Student: The target is a bacterial protein known as killer protein, or possibly one domain of it.

Its sequence is: MIKSFKHKGLRKFFETGSVSGIQPGHKQKLRIRLIALDTATCIEDMNTPGWRLHSLKGDRQGLWAIDVNRNWRIVFEFKDGNAYIVDYEDYH

The starting nanobody is: QLQLVETGGGLVKPGGSLRLSCVVSGFSVDSYIMAWVRQAPGKELEWVSSIKASPGSTYYEDSVKGRFTISTDNAKNTLYLQMSSLKPEDTAVYYCARLNIGSPGGTFDHWGQGTQVTVSS

Folding the sequences together gives this model.
Amino acid sequence: MIKSFKHKGLRKFFETGSVSGIQPGHKQKLRIRLIALDTATCIEDMNTPGWRLHSLKGDRQGLWAIDVNRNWRIVFEFKDGNAYIVDYEDYH
Amino acid sequence: QLQLVETGGGLVKPGGSLRLSCVVSGFSVDSYIMAWVRQAPGKELEWVSSIKASPGSTYYEDSVKGRFTISTDNAKNTLYLQMSSLKPEDTAVYYCARLNIGSPGGTFDHWGQGTQVTVSS
Repeated sequence: MIKSFKHKGLRKFFETGSVSGIQPGHKQKLRIRLIALDTATCIEDMNTPGWRLHSLKGDRQGLWAIDVNRNWRIVFEFKDGNAYIVDYEDYH
Repeated sequence: QLQLVETGGGLVKPGGSLRLSCVVSGFSVDSYIMAWVRQAPGKELEWVSSIKASPGSTYYEDSVKGRFTISTDNAKNTLYLQMSSLKPEDTAVYYCARLNIGSPGGTFDHWGQGTQVTVSS
């Protein structure tokens, strides 16, 4: 279950459907990824082909990432079936 | 053989109610995230609602929250969409679909034929 967001626009999208704080063309991809994250019980539930689930390194150790597209990703902490500090970023 | 069959569409006045049913064979509705997706004339497909029966999570597009209720009946292997306070903007073909997170890109991998809902005076 998603317990917290870092990205305010992504939180607003998940809670209300507003696209004002996200890239509108990502709407369908974000919807599916957020539903998957909210329903995940273990991190392996996020290991979908094409999402390239991986852990981050260095200053961001302890975080996971999945792709939205070649330029954008969702970043989150995952513990005991819950997701925290869910973020959405351009990483190129 | 996987099949999803929608029924319950029809013509209804604004403010009216309909219940859509999707009878599923070949898999359990409780084992997958199930969805309703609609397409209005000349428009793109629009996600309406999803359910994961275990752990019992439901999700709604903002424009239908408080008016539509998604549910399953595992004994009948059936997905429902209870629609109330219907508006002309809800006029569309409504499809039942299965979300397969395990497929490449996390896509809807099986669809029904759809059922027409028309909200008009």

Where does it sit?

Tutor: On a mostly helical site that includes target I32, I35, A36, D38 and T39, along with loop residues T48, P49 and W51. Numbering is sequential along each chain, not by an antibody scheme. All structures and outcomes here come from calculation rather than experiment.

Student: What does the substitution I101L do in the binder's CDR3?

Tutor: It is predicted to stabilize the complex greatly and is kept. Both residues rest against target A36 and W51 and make a backbone hydrogen bond to T48, while binder W47 loses contact with target I35. These contacts don't explain the gain; perhaps leucine, branching farther from the backbone, fits better.

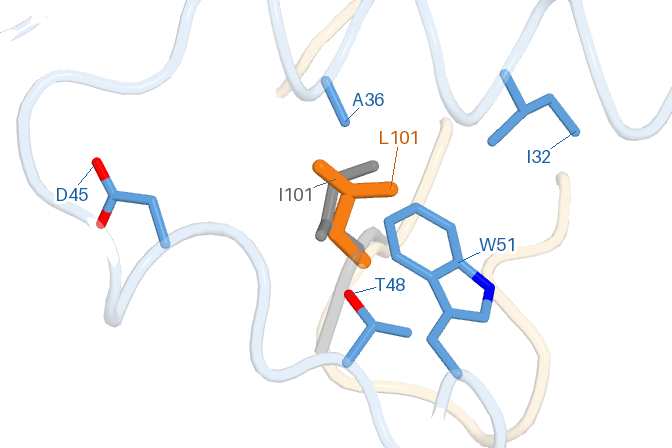
I101L, with the old side chain gray, the new one orange, and target residues including A36, T48 and W51 blue. In every panel, a dashed line is a polar contact in that particular model; a bond that most other predictions lack is treated as absent in the text.

Student: And S57R, in CDR2?

Tutor: It is predicted to bind better and carries forward. Serine only grazes target T39, whereas arginine reaches M1, D38 and T39 and forms a salt bridge with D38. Its length and positive charge plausibly suit this acidic spot.

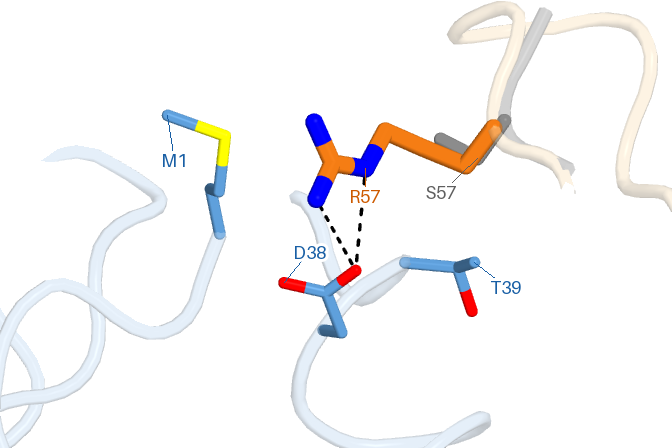
S57R beside target M1, D38 and T39.

Student: What about L101H?

Tutor: It underperforms the best design so far in silico. Histidine gives up target A36, W51 and T48 for D45. The nanobody shifts, and its framework residues D62 and K65 lose target T16 and E15. A polar ring may be ill suited to leucine's nonpolar patch.

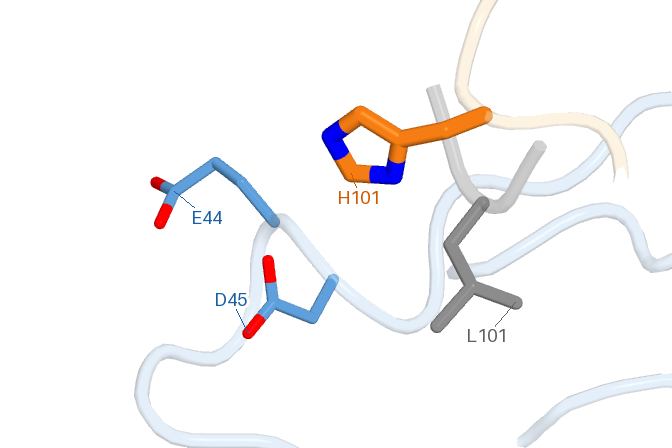
L101H near target E44 and D45, with the old binder laid onto the new pose.

Student: How does I33R fare in CDR1?

Tutor: It is expected to be a far weaker binder. Isoleucine lies against target I35, but with arginine the complex cannot be placed reliably, so the new contacts are unknown. A charge beside that hydrophobic residue is a possible cause.

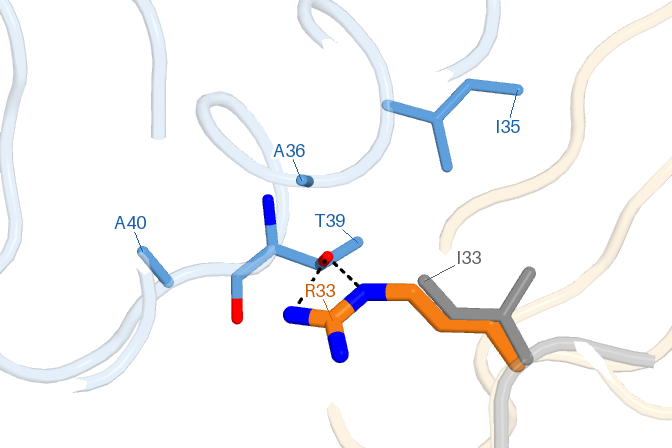
I33R with target I35, A36 and T39.

Student: What happens with P55L in CDR2?

Tutor: It is favored by the calculation and retained. Proline hardly reaches target T39, while leucine settles against it, probably adding useful nonpolar contact. Elsewhere, binder W47 regains target I35, and binder R57 loses its salt bridge to D38.

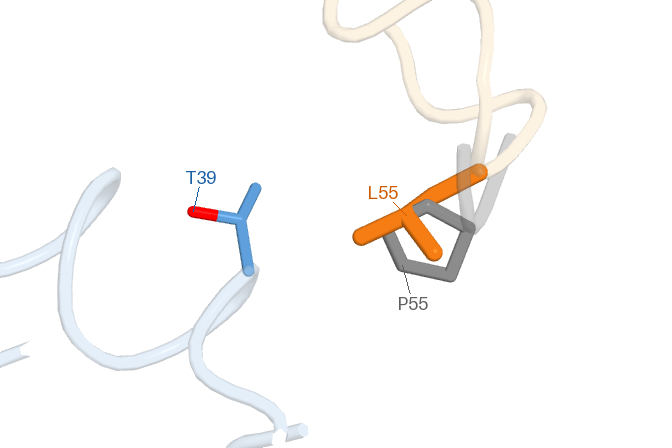
P55L beside target T39.

Student: And L55F at the same position?

Tutor: It is predicted to bind worse, so leucine stays. Phenylalanine keeps target T39 and adds T41, while binder R57 trades a hydrogen bond to the backbone of target D38 for the salt bridge. The ring may be too bulky here, despite its added contact.

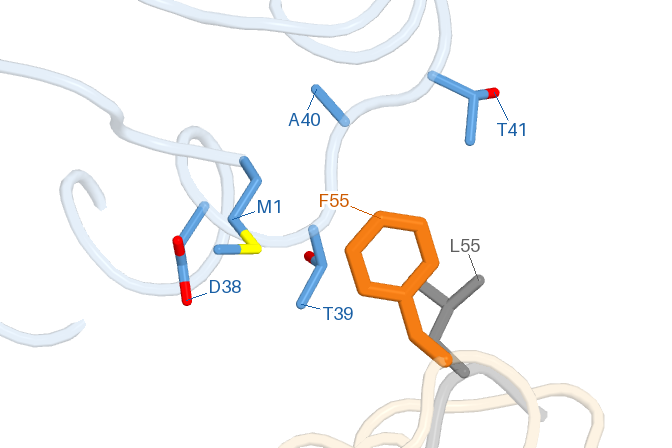
L55F with target D38, T39 and T41.

Student: What does F108Y do in CDR3?

Tutor: It outperforms the best design so far in silico and is adopted. Either ring only brushes target I32, and binder E61 loses its salt bridge to target R31. The contacts leave this improvement unexplained.

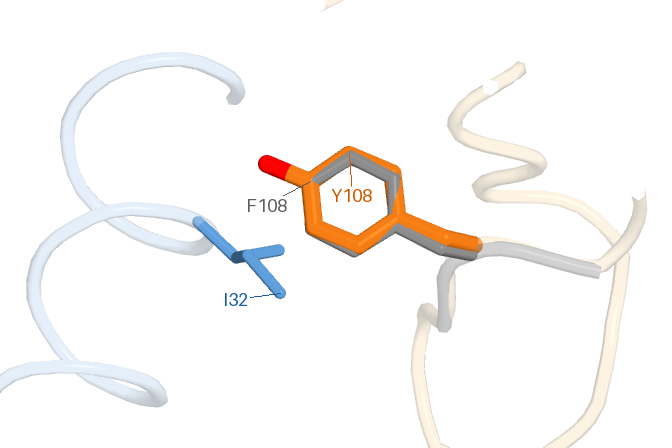
F108Y near target I32.

Student: How does the round with L101W go?

Tutor: It is predicted to destabilize the complex severely. Tryptophan retains target A36, W51 and T48 and adds I32. Binder E61 gains a salt bridge to target K27, but binder I33 loses target I35. The large ring may disturb the neighboring fit.

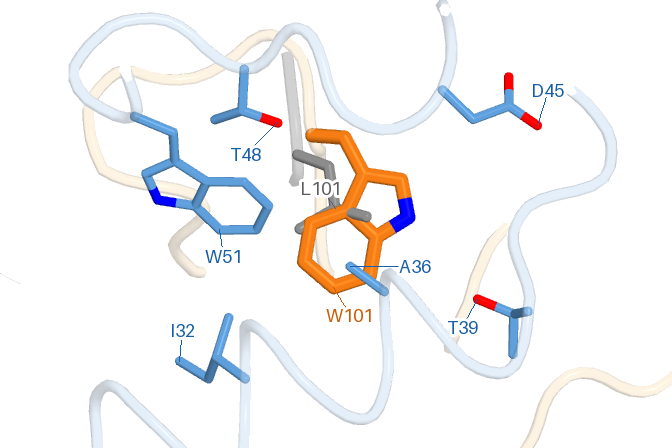
L101W among target I32, A36, T48 and W51.

Student: And L55Y?

Tutor: It is disfavored by the calculation. Like phenylalanine, tyrosine touches target T41 as well as leucine's partner T39. This suggests that an aromatic ring suits these threonines less well than a smaller aliphatic group does.

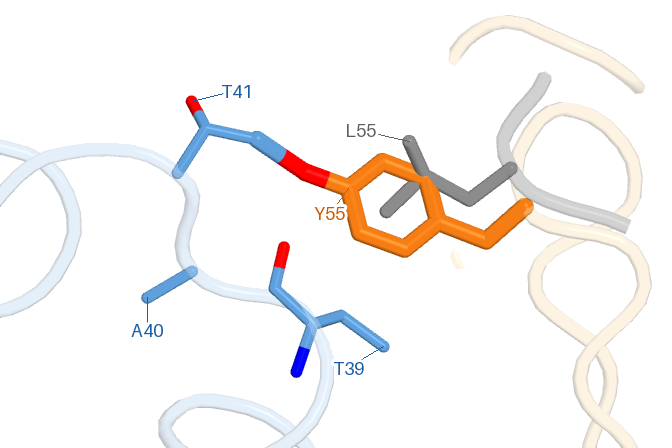
L55Y beside target T39, A40 and T41.

Student: What about S50Y in CDR2?

Tutor: It is expected to be a weaker binder. Serine scarcely meets target I35; tyrosine leans on both R31 and I35, while binder W47 loses I35. The new ring may compete for a surface that the framework already covers.

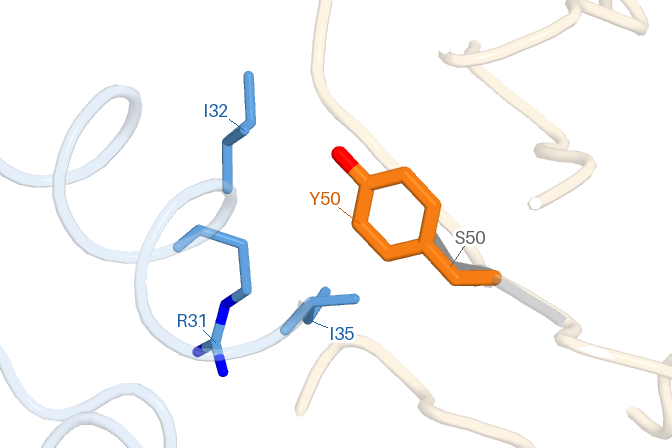
S50Y with target R31, I32 and I35.

Student: What comes of L99P in CDR3?

Tutor: It underperforms in silico. Proline still touches target I32, but the pose moves: binder L101 loses target A36 and T48, and binder Y59 loses target F14. Some new contacts appear, yet proline's constrained backbone may distort the loop.

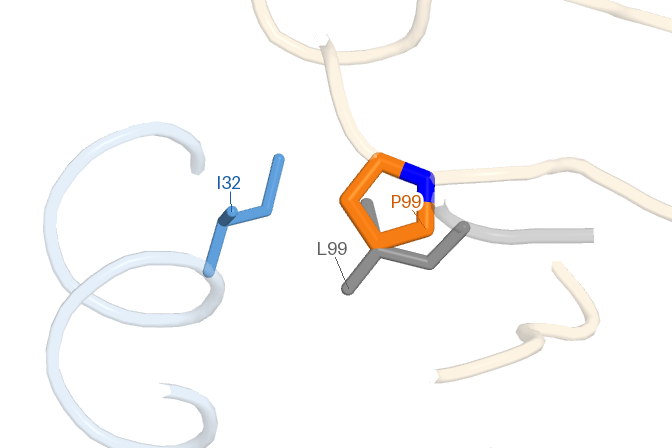
L99P beside target I32.

Student: What if L101I restores the starting residue?

Tutor: It is predicted to bind worse, so L101 remains. The contacts with target A36, W51 and T48 are unchanged and offer no explanation. The result agrees with the first round, again suggesting that side-chain shape matters.

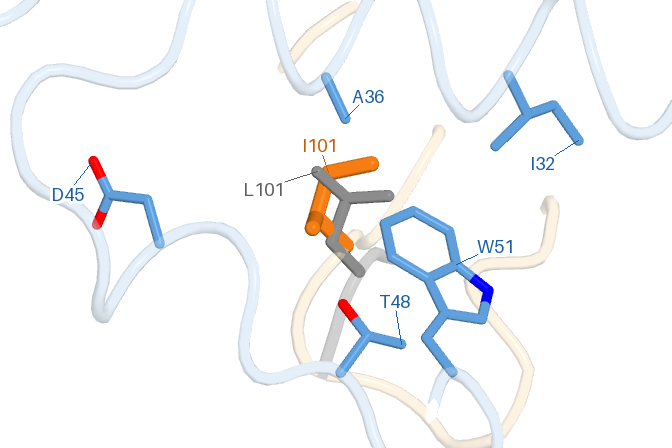
L101I with target A36, T48 and W51.

Student: And G105D, farther along CDR3?

Tutor: It is predicted to bind about equally well, and glycine stays. Aspartate preserves the backbone hydrogen bonds to target P49 and W51 and adds a salt bridge to R33. The cost of stripping water from the charges may cancel their attraction.

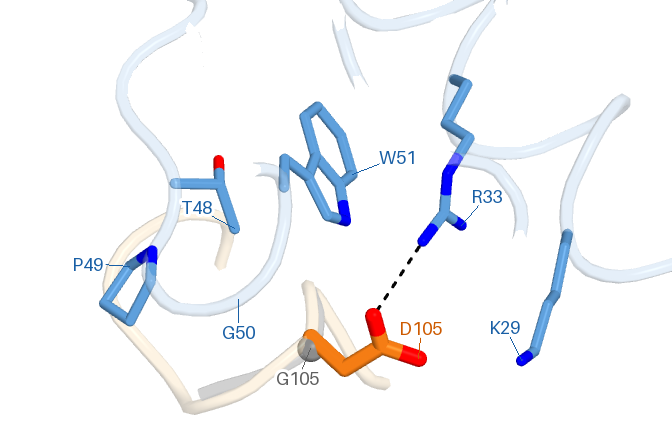
G105D near target R33, P49 and W51.

Student: How does R57F fare?

Tutor: It is strongly disfavored by the calculation. Phenylalanine keeps target M1 and touches T39, but loses arginine's hydrogen bond to the D38 backbone. Nonpolar contact seems a poor replacement for a positively charged hydrogen-bond donor here.

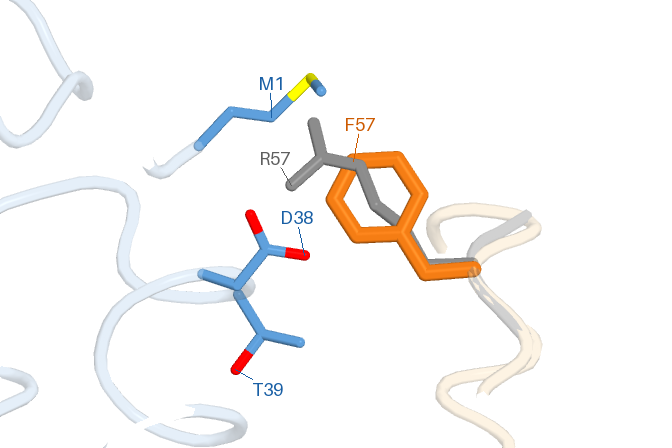
R57F beside target M1, D38 and T39.

Student: What does L101Q do?

Tutor: It is expected to be a much weaker binder. Glutamine leaves target A36, W51 and T48 and merely skims D45 and N47. As with histidine, the pose shifts, and binder I33, D62 and K65 lose their former partners. That supports a need for a nonpolar side chain at this position.

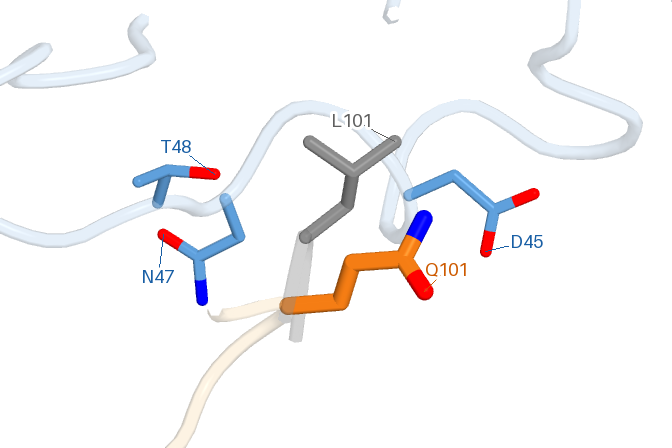
L101Q near target D45, N47 and T48, with the old binder laid onto the new pose.

Student: And L55W?

Tutor: It is predicted to bind far worse. Tryptophan adds target T41 to the T39 contact, and binder R57 loses its hydrogen bond to the backbone of target D38. It is the largest ring tried here and fares worst, consistent with limited room.

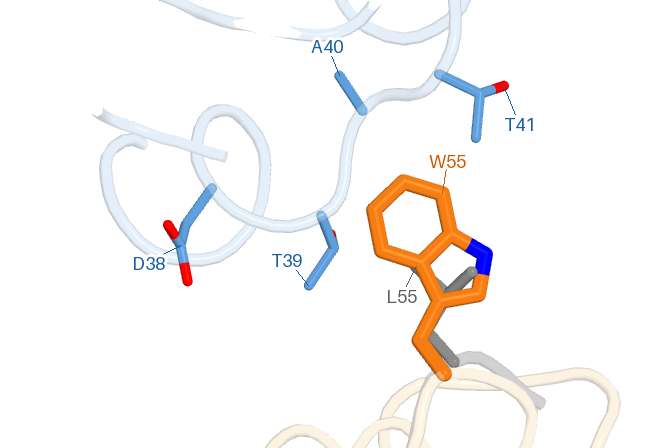
L55W with target D38, T39 and T41.

Student: Which design is best overall?

Tutor: The one combining P55L, S57R, I101L and F108Y. It is predicted to bind far better than the start, and its interface is modelled with confidence.

Its sequence is: QLQLVETGGGLVKPGGSLRLSCVVSGFSVDSYIMAWVRQAPGKELEWVSSIKASLGRTYYEDSVKGRFTISTDNAKNTLYLQMSSLKPEDTAVYYCARLNLGSPGGTYDHWGQGTQVTVSS

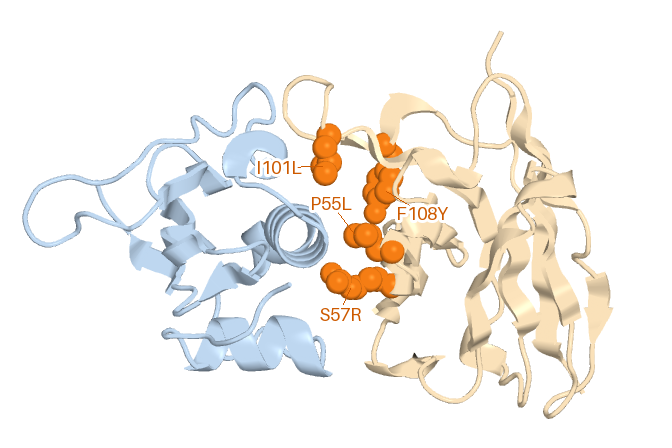
The whole final complex, with the target pale blue, the binder pale orange, and side chains that differ from the start as orange spheres.

Student: So what does this target want from a binder?

Tutor: The predictions favor well-fitted hydrophobic side chains, supported by hydrogen bonds. On the binder, they prefer leucine at 101 against target A36 and W51, leucine at 55 against T39, and arginine at 57 beside M1 and D38. They also prefer tyrosine at 108, for unclear reasons.

Binder I33, W47 and Y59 cover target I35, with Y59 also hydrogen-bonding to D38, and binder L99 meets target I32. Binder P104 and the G105 backbone engage the target loop around P49, while binder K52, D62 and K65 reach target T39, T16 and E15, respectively. Several of these positions are never varied, so their roles rest on the modelled structure alone.

The predictions disfavor aromatic rings at binder positions 50, 55, 57 and 101, polar residues at 101, arginine at 33 and proline at 99. Extra contacts alone are a poor guide, since several larger side chains touch more of this target and are still predicted to bind worse.